# Editing a minibinder against bleomycin resistance protein

The target is bleomycin resistance protein from Bacteroidota.

Target sequence: MLTSINPKLPMRNKAASREFYIEKLGFSFFGNADYDGYLMVEKESIQIHFFEFKELNPLENYGQVYIRTNNIEDWYKLAIDMNLMLPKAGHLEIKPWGMKEFSLLDPDHNLLTFGQDI

Starting binder sequence: SLEEAKKELAELEKEARELQKEMKNNEEATEDRANLRLLLTEYEQLKAHLAQMGDDDIEPLRKLASQIREAMEAIRAFSQ

The two are predicted to dock like this:
């Protein structure tokens, strides 16, 4: 029995990622120790891990996750209130494939798409 | 027609991907390139949806094509 899966995404600057995910998105630090070059964050039942890659070109980063939620309007309001980076097409909207979605970019251009069944 | 809309969008997708390659190091177009990246992901999702559902509504295809054209125009403005 598999028990979980956690994405591993690149980050150039751990402090910037910590600010984005913990301070702005409200995730919590996960782990017993604060290791150099690695960051684990959690929120409710999900975790996201980050490995340091200082030479990353964010314009070539295809890191992404799809985050399912049951309160997407609350998450969208948080993103707007915290002035996070949403692509023009990434604002909250019902998509043809039956999901309500919005998308964010983190500091390294990892793409976070939040989705909710309609 | 549905087939004409699909063909137009496929051609736009090819042009959009070429533009991303040409502009891969242009930091001035960062936000518009991020927008185009999202739109190309949504193109793949729309293709899968239409193939699965057999839906002949062309409006999502037209809307996506318009959004891609706008994003490409915005990116090209930075290359001049």
């Amino acid at each position: 029995m598999l028990t979980s899966i956690n994405p591993k995404l690149p980050m150039r600057n751990k402090a910037a990622s910590r600010e984005f995910y913990i301070e702005k998105l409200g995730f919590s630090f996960f782990g017993n120790a604060d290791y150099d070059g690695y960051l684990m964050v959690e929120k409710e039942s999900i975790q996201i891990h980050f490995f340091e890659f200082k030479e990353l070109n964010p314009l070539e980063n295809y890191g992404q996750v799809y985050i399912r939620t049951n309160n997407i309007e609350d998450w969208y309001k948080l993103a707007i209130d915290m002035n996070l980076m949403l692509p023009k097409a990434g604002h909250l909207e019902i998509k043809p494939w039956g999901m309500k979605e919005f998308s964010l970019l983190d500091p390294d251009h990892n793409l976070l798409t939040f989705g909710q069944d309609i | 027609s549905l087939e004409e809309a699909k063909k137009e969008l496929a051609e736009l997708e090819k042009e959009a991907r070429e533009l991303q390659k040409e502009m891969k190091n242009n930091e001035e177009a960062t936000e518009d390139r991020a927008n185009l990246r999202l739109l190309l992901t949504e193109y793949e999702q729309l293709k899968a949806h239409l193939a699965q559902m057999g839906d002949d509504d062309i409006e999502p295809l037209r809307k996506l094509a318009s959004q891609i054209r706008e994003a490409m125009e915005a990116i090209r403005a930075f290359s001049q």

Every structure here is computed rather than measured, as is every verdict on whether an edit helps binding, hurts it or leaves it alone.

## K24A

The first variant carries K24A and comes out about level with the starting design in the prediction. K24 sits in a binder loop, where it only grazes the target's N57, L59 and E60, and alanine does the same. The long, charged side chain seems to contribute little in this setting. The edit is not kept.

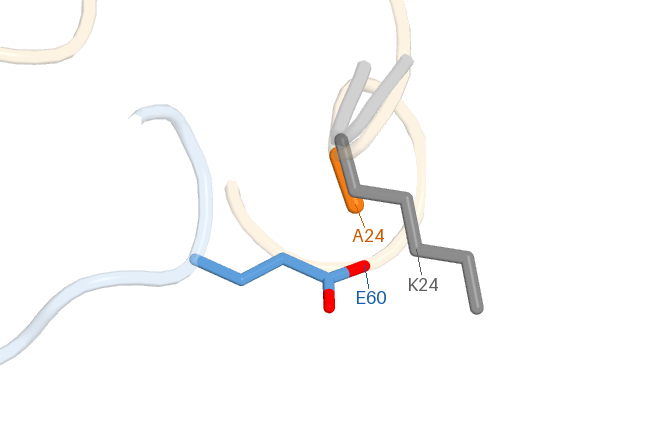
K24A beside the target's E60, with the old side chain in gray, the new one in orange and the target in blue. Dashes in these pictures mark polar contacts in a single prediction; only those that persist from model to model count as bonds in the text.

## L38D

With L38D, the prediction puts the variant far behind the starting design. L38, on the binder's second helix, nestles against the target's P87, A89 and S103. The aspartate variant has no reliably modelled placement on the target, so its contacts cannot be described. A likely cause is the cost of pulling a charged group out of water and into a largely nonpolar site. Leucine stays.

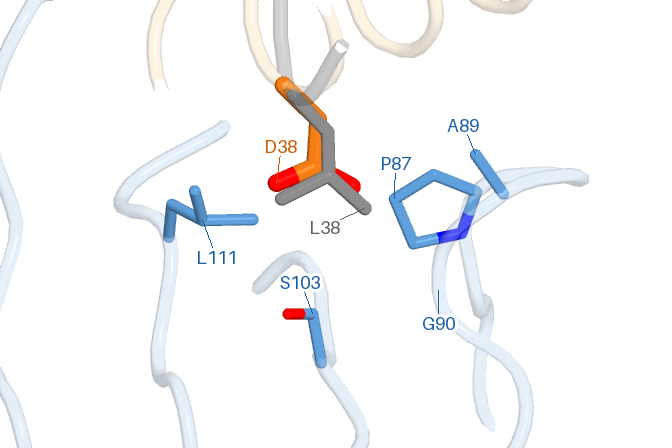
L38D with the target's P87, A89, G90, S103 and L111.

## R37F

R37F comes out behind the starting design in the prediction. From helix 2, the binder's R37 hydrogen-bonds to the backbone of the target's N61, G63 and H109 while resting against Y62. Phenylalanine still meets Y62 and also reaches the target's Q64 and L111, but its ring cannot donate those hydrogen bonds.

New contacts appear elsewhere, including a salt bridge from binder K24 to target E60, yet they apparently cannot make up for the lost polar anchor. Arginine is retained.

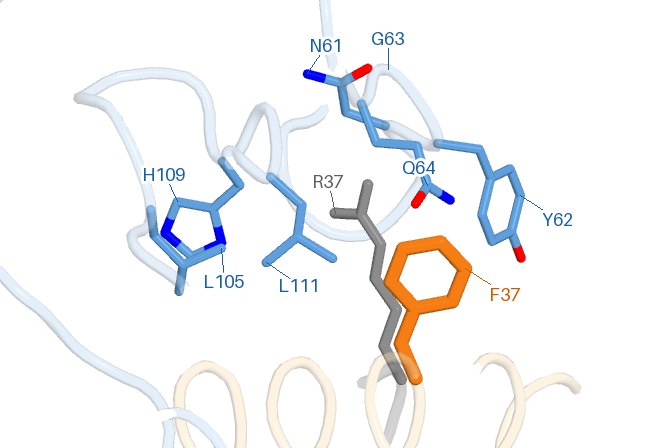
R37F among the target's N61, Y62, G63, Q64, H109 and L111.

## Q45R

Q45R moves ahead of the starting design in the prediction. At this helix 2 position, glutamine and arginine both lie against the target's W97, so the partner is unchanged. Arginine's flat, positive tip may suit the electron-rich tryptophan ring better, and it may also offset the nearby negative charges of binder E42 and target E101. This variant becomes the best design so far, and Q45R is carried forward.

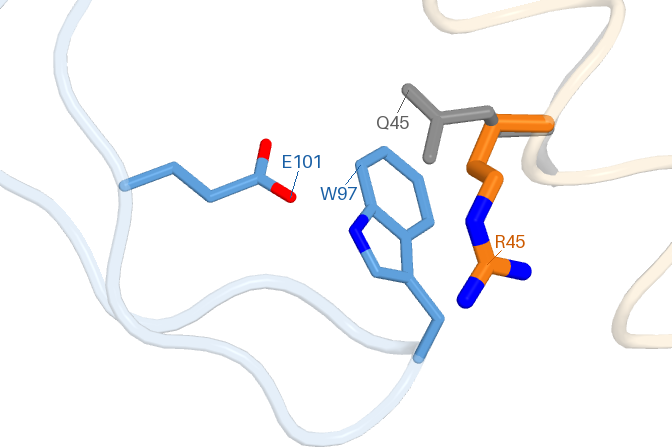
Q45R with the target's W97 and E101.

## F78H

The prediction for F78H is about even with the best design so far. Position 78 lies on the binder's third helix, and neither side chain makes lasting contact with the target. A hydrogen bond appears between binder N25 and target N57, but it brings no clear advantage, and the edit is set aside.

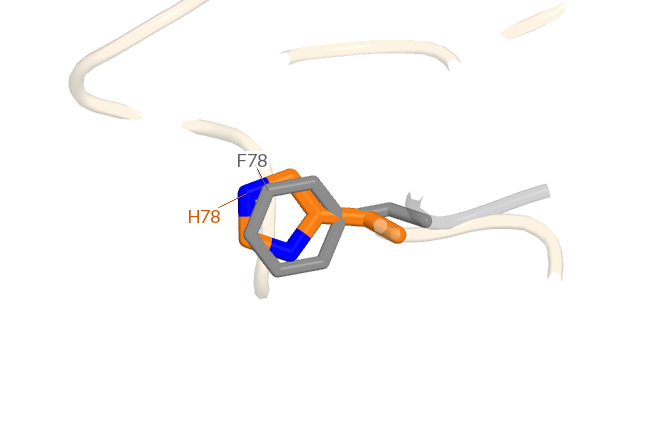
F78H, with no target residue near enough to show.

## L50V

L50V leaves the prediction essentially where it was. Although position 50 is on helix 2 with many of the binder's contact residues, neither leucine nor the smaller valine consistently touches the target. That probably explains why the trim is tolerated. The design keeps L50.

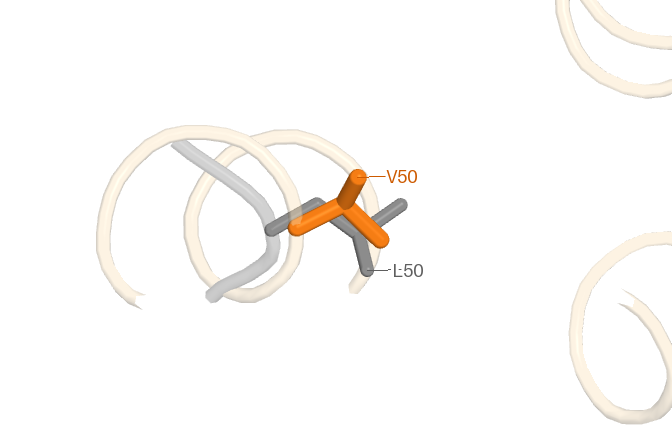
L50V, with no target residue within drawing distance.

## E73A

The E73A variant roughly ties with the best design so far in the prediction. It removes a negative charge from helix 3, at a position that does not engage the target before or after the edit. Elsewhere, binder A34 settles against target L105 with no evident benefit. E73 remains.

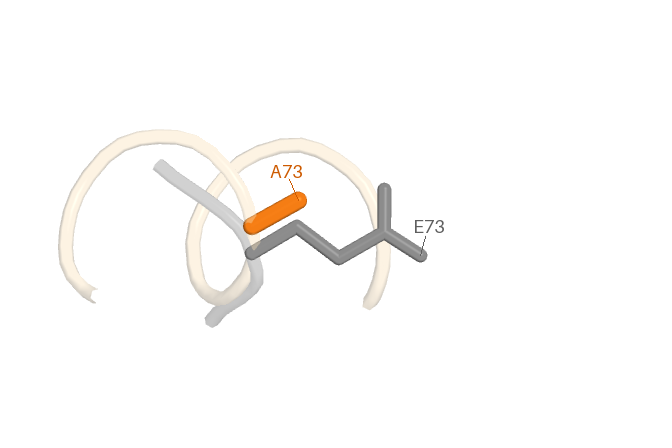
E73A, shown without target residues because none is close enough.

## A34V

A34V comes out neither ahead nor behind in the prediction. The alanine, on helix 2, only brushes the target's M85, P87 and L105, whereas valine is large enough to sit firmly against L105. Filling space with a nonpolar group often helps an interface, but here the closer fit yields no clear gain. The edit is not adopted.

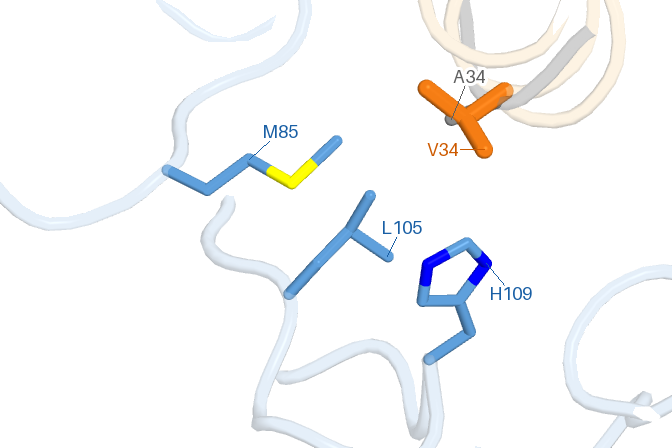
A34V near the target's M85, L105 and H109.

## Q67E

With Q67E, the variant stays level with the best design so far in the prediction. Q67 on helix 3 has only a glancing contact with the target's A89, and glutamate has no persistent contact at all. So marginal an interaction seems to cost little when it goes. The binder keeps Q67.

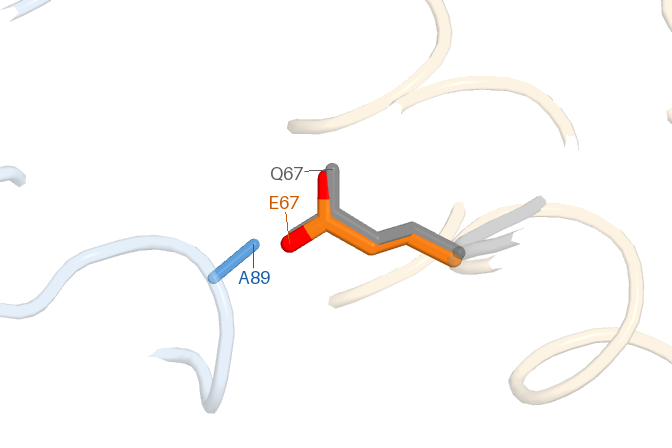
Q67E beside the target's A89.

## E31D

E31D makes little difference to the prediction. The edit shortens an acidic side chain on helix 2 by one carbon and preserves its charge. In this comparison both residues just skim the target's M85, so the interface sees much the same chemistry. The best design so far still carries only Q45R.

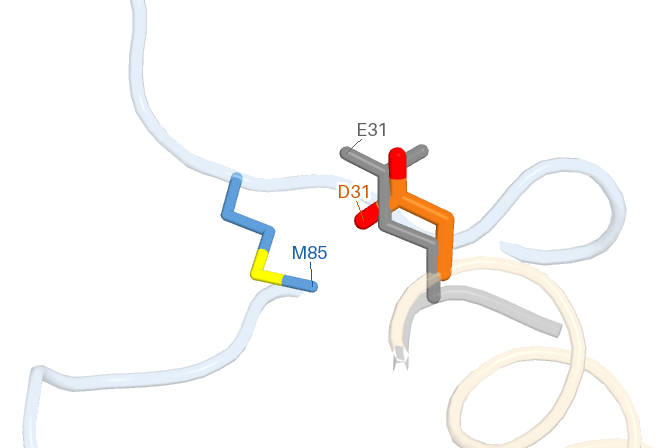
E31D beside the target's M85.

## L46A and K63R

Together, L46A and K63R fall behind the best design so far in the prediction. L46 on helix 2 presses against the target's P96, while the smaller alanine touches the neighbouring W97 and gives up the proline. On helix 3, lysine and arginine at position 63 both form a salt bridge with the target's E93.

The lost packing against P96 is a plausible cause, but neither edit is tested alone, so the blame cannot be assigned. Both are dropped.

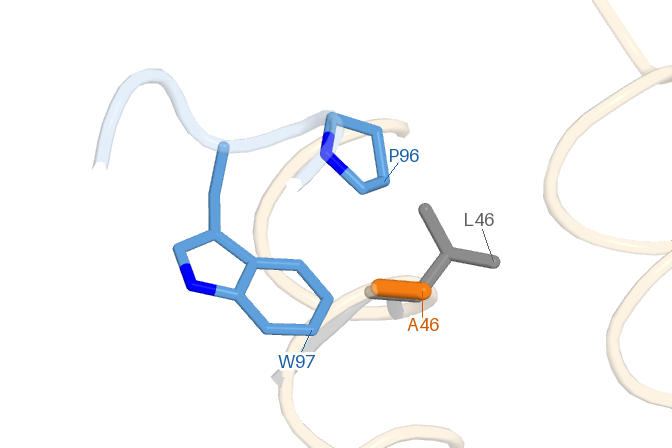
L46A with the target's P96 and W97.

## E27K

E27K finishes on a par with the best design so far in the prediction. This binder loop position lies at the fringe of the interface, in light contact with the target's L59 whichever residue it holds. Even a charge reversal appears to matter little here, and E27 stays.

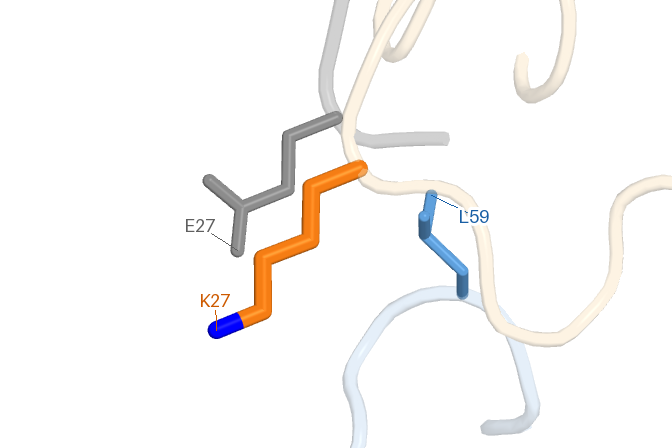
E27K near the target's L59.

## E31D and E42H

The variant combining E31D and E42H comes out ahead in the prediction. Position 31 still only skims the target's M85, and E31D alone made little difference on the same background, which points to E42H as the source of the gain.

E42, on helix 2, lies against the target's W97 and forms a salt bridge with its K95, but also sits close to its negatively charged E101. Histidine gives up the salt bridge and keeps the W97 contact. A mostly neutral ring may suit this spot because it can pack against tryptophan without repelling E101. Both edits join Q45R in the best design so far.

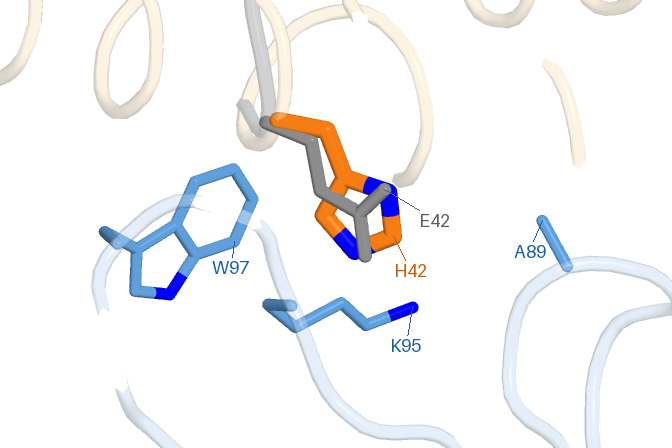
E42H with the target's A89, K95 and W97.

## R33E

R33E lands behind the best design so far in the prediction. Arginine and glutamate at this helix 2 position both lean on the target's L59. Around them, L59 trades its contact with binder T30 for one with A29, and binder D31 closes in on target M85.

These shifts do not clearly explain the result. One possibility is that a negative charge is unwelcome near the target's E60, next in the chain to L59. The edit is discarded.

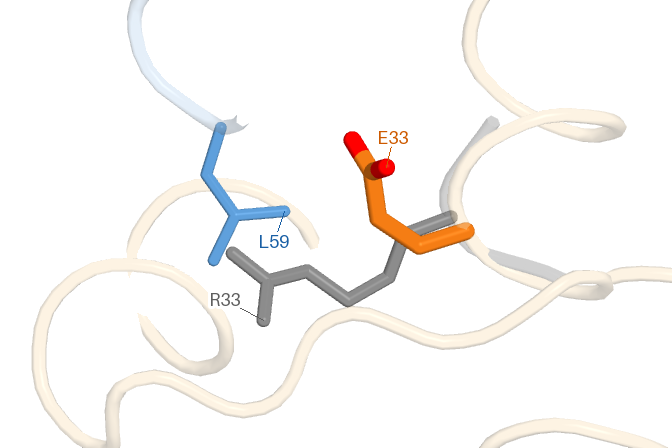
R33E beside the target's L59.

## D31I and H42G

Pairing D31I with H42G puts the variant far behind in the prediction. Isoleucine at 31 loses even the faint contact with the target's M85, and glycine at 42 hardly reaches the target's W97. Other packing disappears too: binder R33 lets go of target L59, L38 of L111, and L46 of W97. A salt bridge gained between binder K24 and target E60 does not rescue the variant.

Glycine removes the ring that lay against W97 and tends to destabilize helices, so it could loosen helix 2 as a whole. A contribution from D31I cannot be excluded, however. Neither edit is kept.

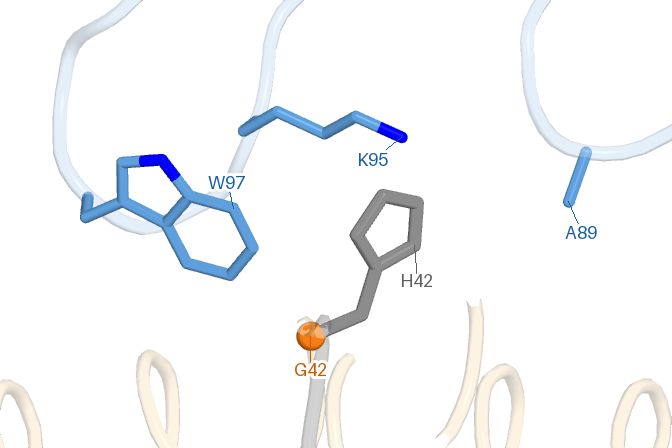
H42G with the target's A89, K95 and W97.

## R33M

In the prediction, R33M pulls ahead of the best design so far. Methionine rests against the target's L59, just as arginine does. Nearby, binder K24 gains a salt bridge with target E60, binder N25 a hydrogen bond to target N57, and binder D31 closer packing with target M85.

Arginine, glutamate and methionine all reach L59, so their chemistry probably separates them. A flexible, nonpolar side chain is a natural partner for leucine and brings no charge to bury, though the neighbouring gains may contribute as well. R33M is carried forward.

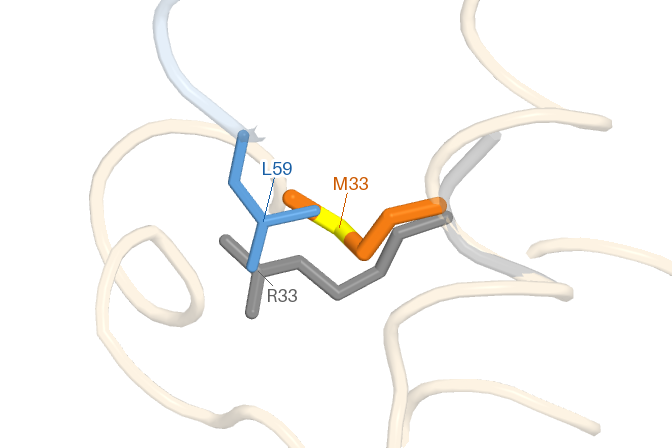
R33M beside the target's L59.

## R37K and R45Q

R37K combined with R45Q comes out behind the best design so far in the prediction. Lysine at 37 keeps the contact with the target's Y62 and the backbone hydrogen bonds to N61 and H109, but loses the bond to G63. Glutamine at 45 still lies against the target's W97.

R45Q undoes an earlier predicted gain, which could be enough to explain the result. Lysine's compact tip may also span the backbone site less well than arginine's broad one, but this variant cannot separate the effects. Both arginines stay.

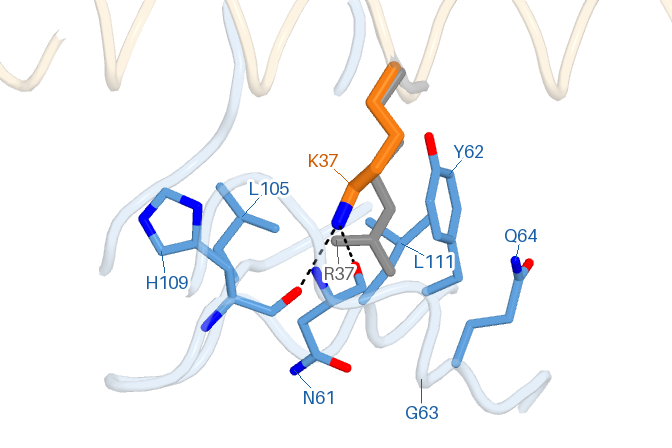
R37K among the target's N61, Y62, G63 and H109.

## H49Y

H49Y ends up about even with the best design so far in the prediction. H49, on helix 2, hydrogen-bonds to the backbone of the target's P96 and sits against both P96 and W97. Tyrosine retains only the W97 contact, and binder M33 also loses its packing with target L59. The contacts do not explain why these losses are tolerated. The design keeps H49.

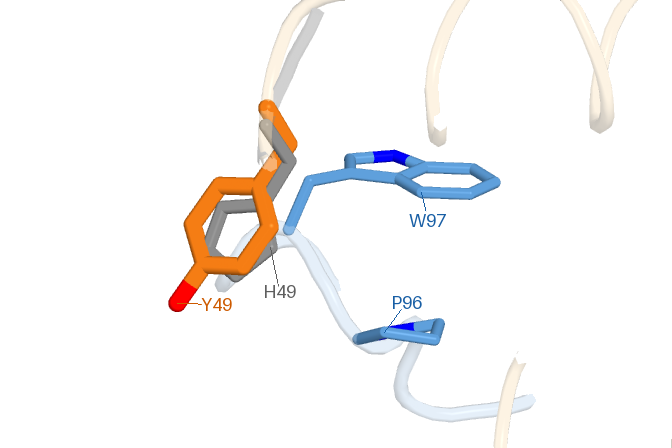
H49Y with the target's P96 and W97.

## The final design: E31D, R33M, E42H and Q45R

The best design overall carries E31D, R33M, E42H and Q45R, all on helix 2. It comes out far ahead of the starting design in the prediction, and its interface is modelled with confidence.

Final binder sequence: SLEEAKKELAELEKEARELQKEMKNNEEATDDMANLRLLLTHYERLKAHLAQMGDDDIEPLRKLASQIREAMEAIRAFSQ

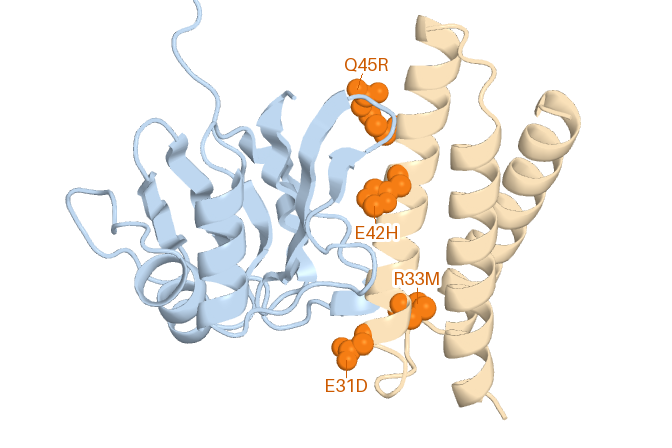
The final complex, with the target in pale blue, the binder in pale orange and the side chains that differ from the start as orange spheres.

## What this target wants from a binder

The predictions favor an interface carried by helix 2, with a polar anchor and a nonpolar one side by side. Arginine at binder position 37 hydrogen-bonds to the target's backbone at N61, G63 and H109, while leucine at 38 fits against P87, A89, S103 and L111. At position 33, facing the target's L59, they favor nonpolar methionine over either charged residue tried.

Around the target's P96 and W97, they favor side chains large enough to cover those rings: histidine rather than glutamate at 42, arginine rather than glutamine at 45, and probably leucine at 46. Position 49 accepts histidine or tyrosine.

Other contacts support this core in the model, although the variants do not establish how much each matters. Binder N35 hydrogen-bonds to the target's backbone at K88 and A89, and binder K63 and E70 form salt bridges with target E93 and K88, respectively. The single edits tried at binder positions 24, 27, 31, 34, 50, 67, 73 and 78 change little.

The predictions argue against an acidic residue at 38 or 33, and against trading the hydrogen bonds of R37 for a nonpolar ring. With less certainty, because those edits came in pairs, they also argue against shrinking the side chains at 42 and 46.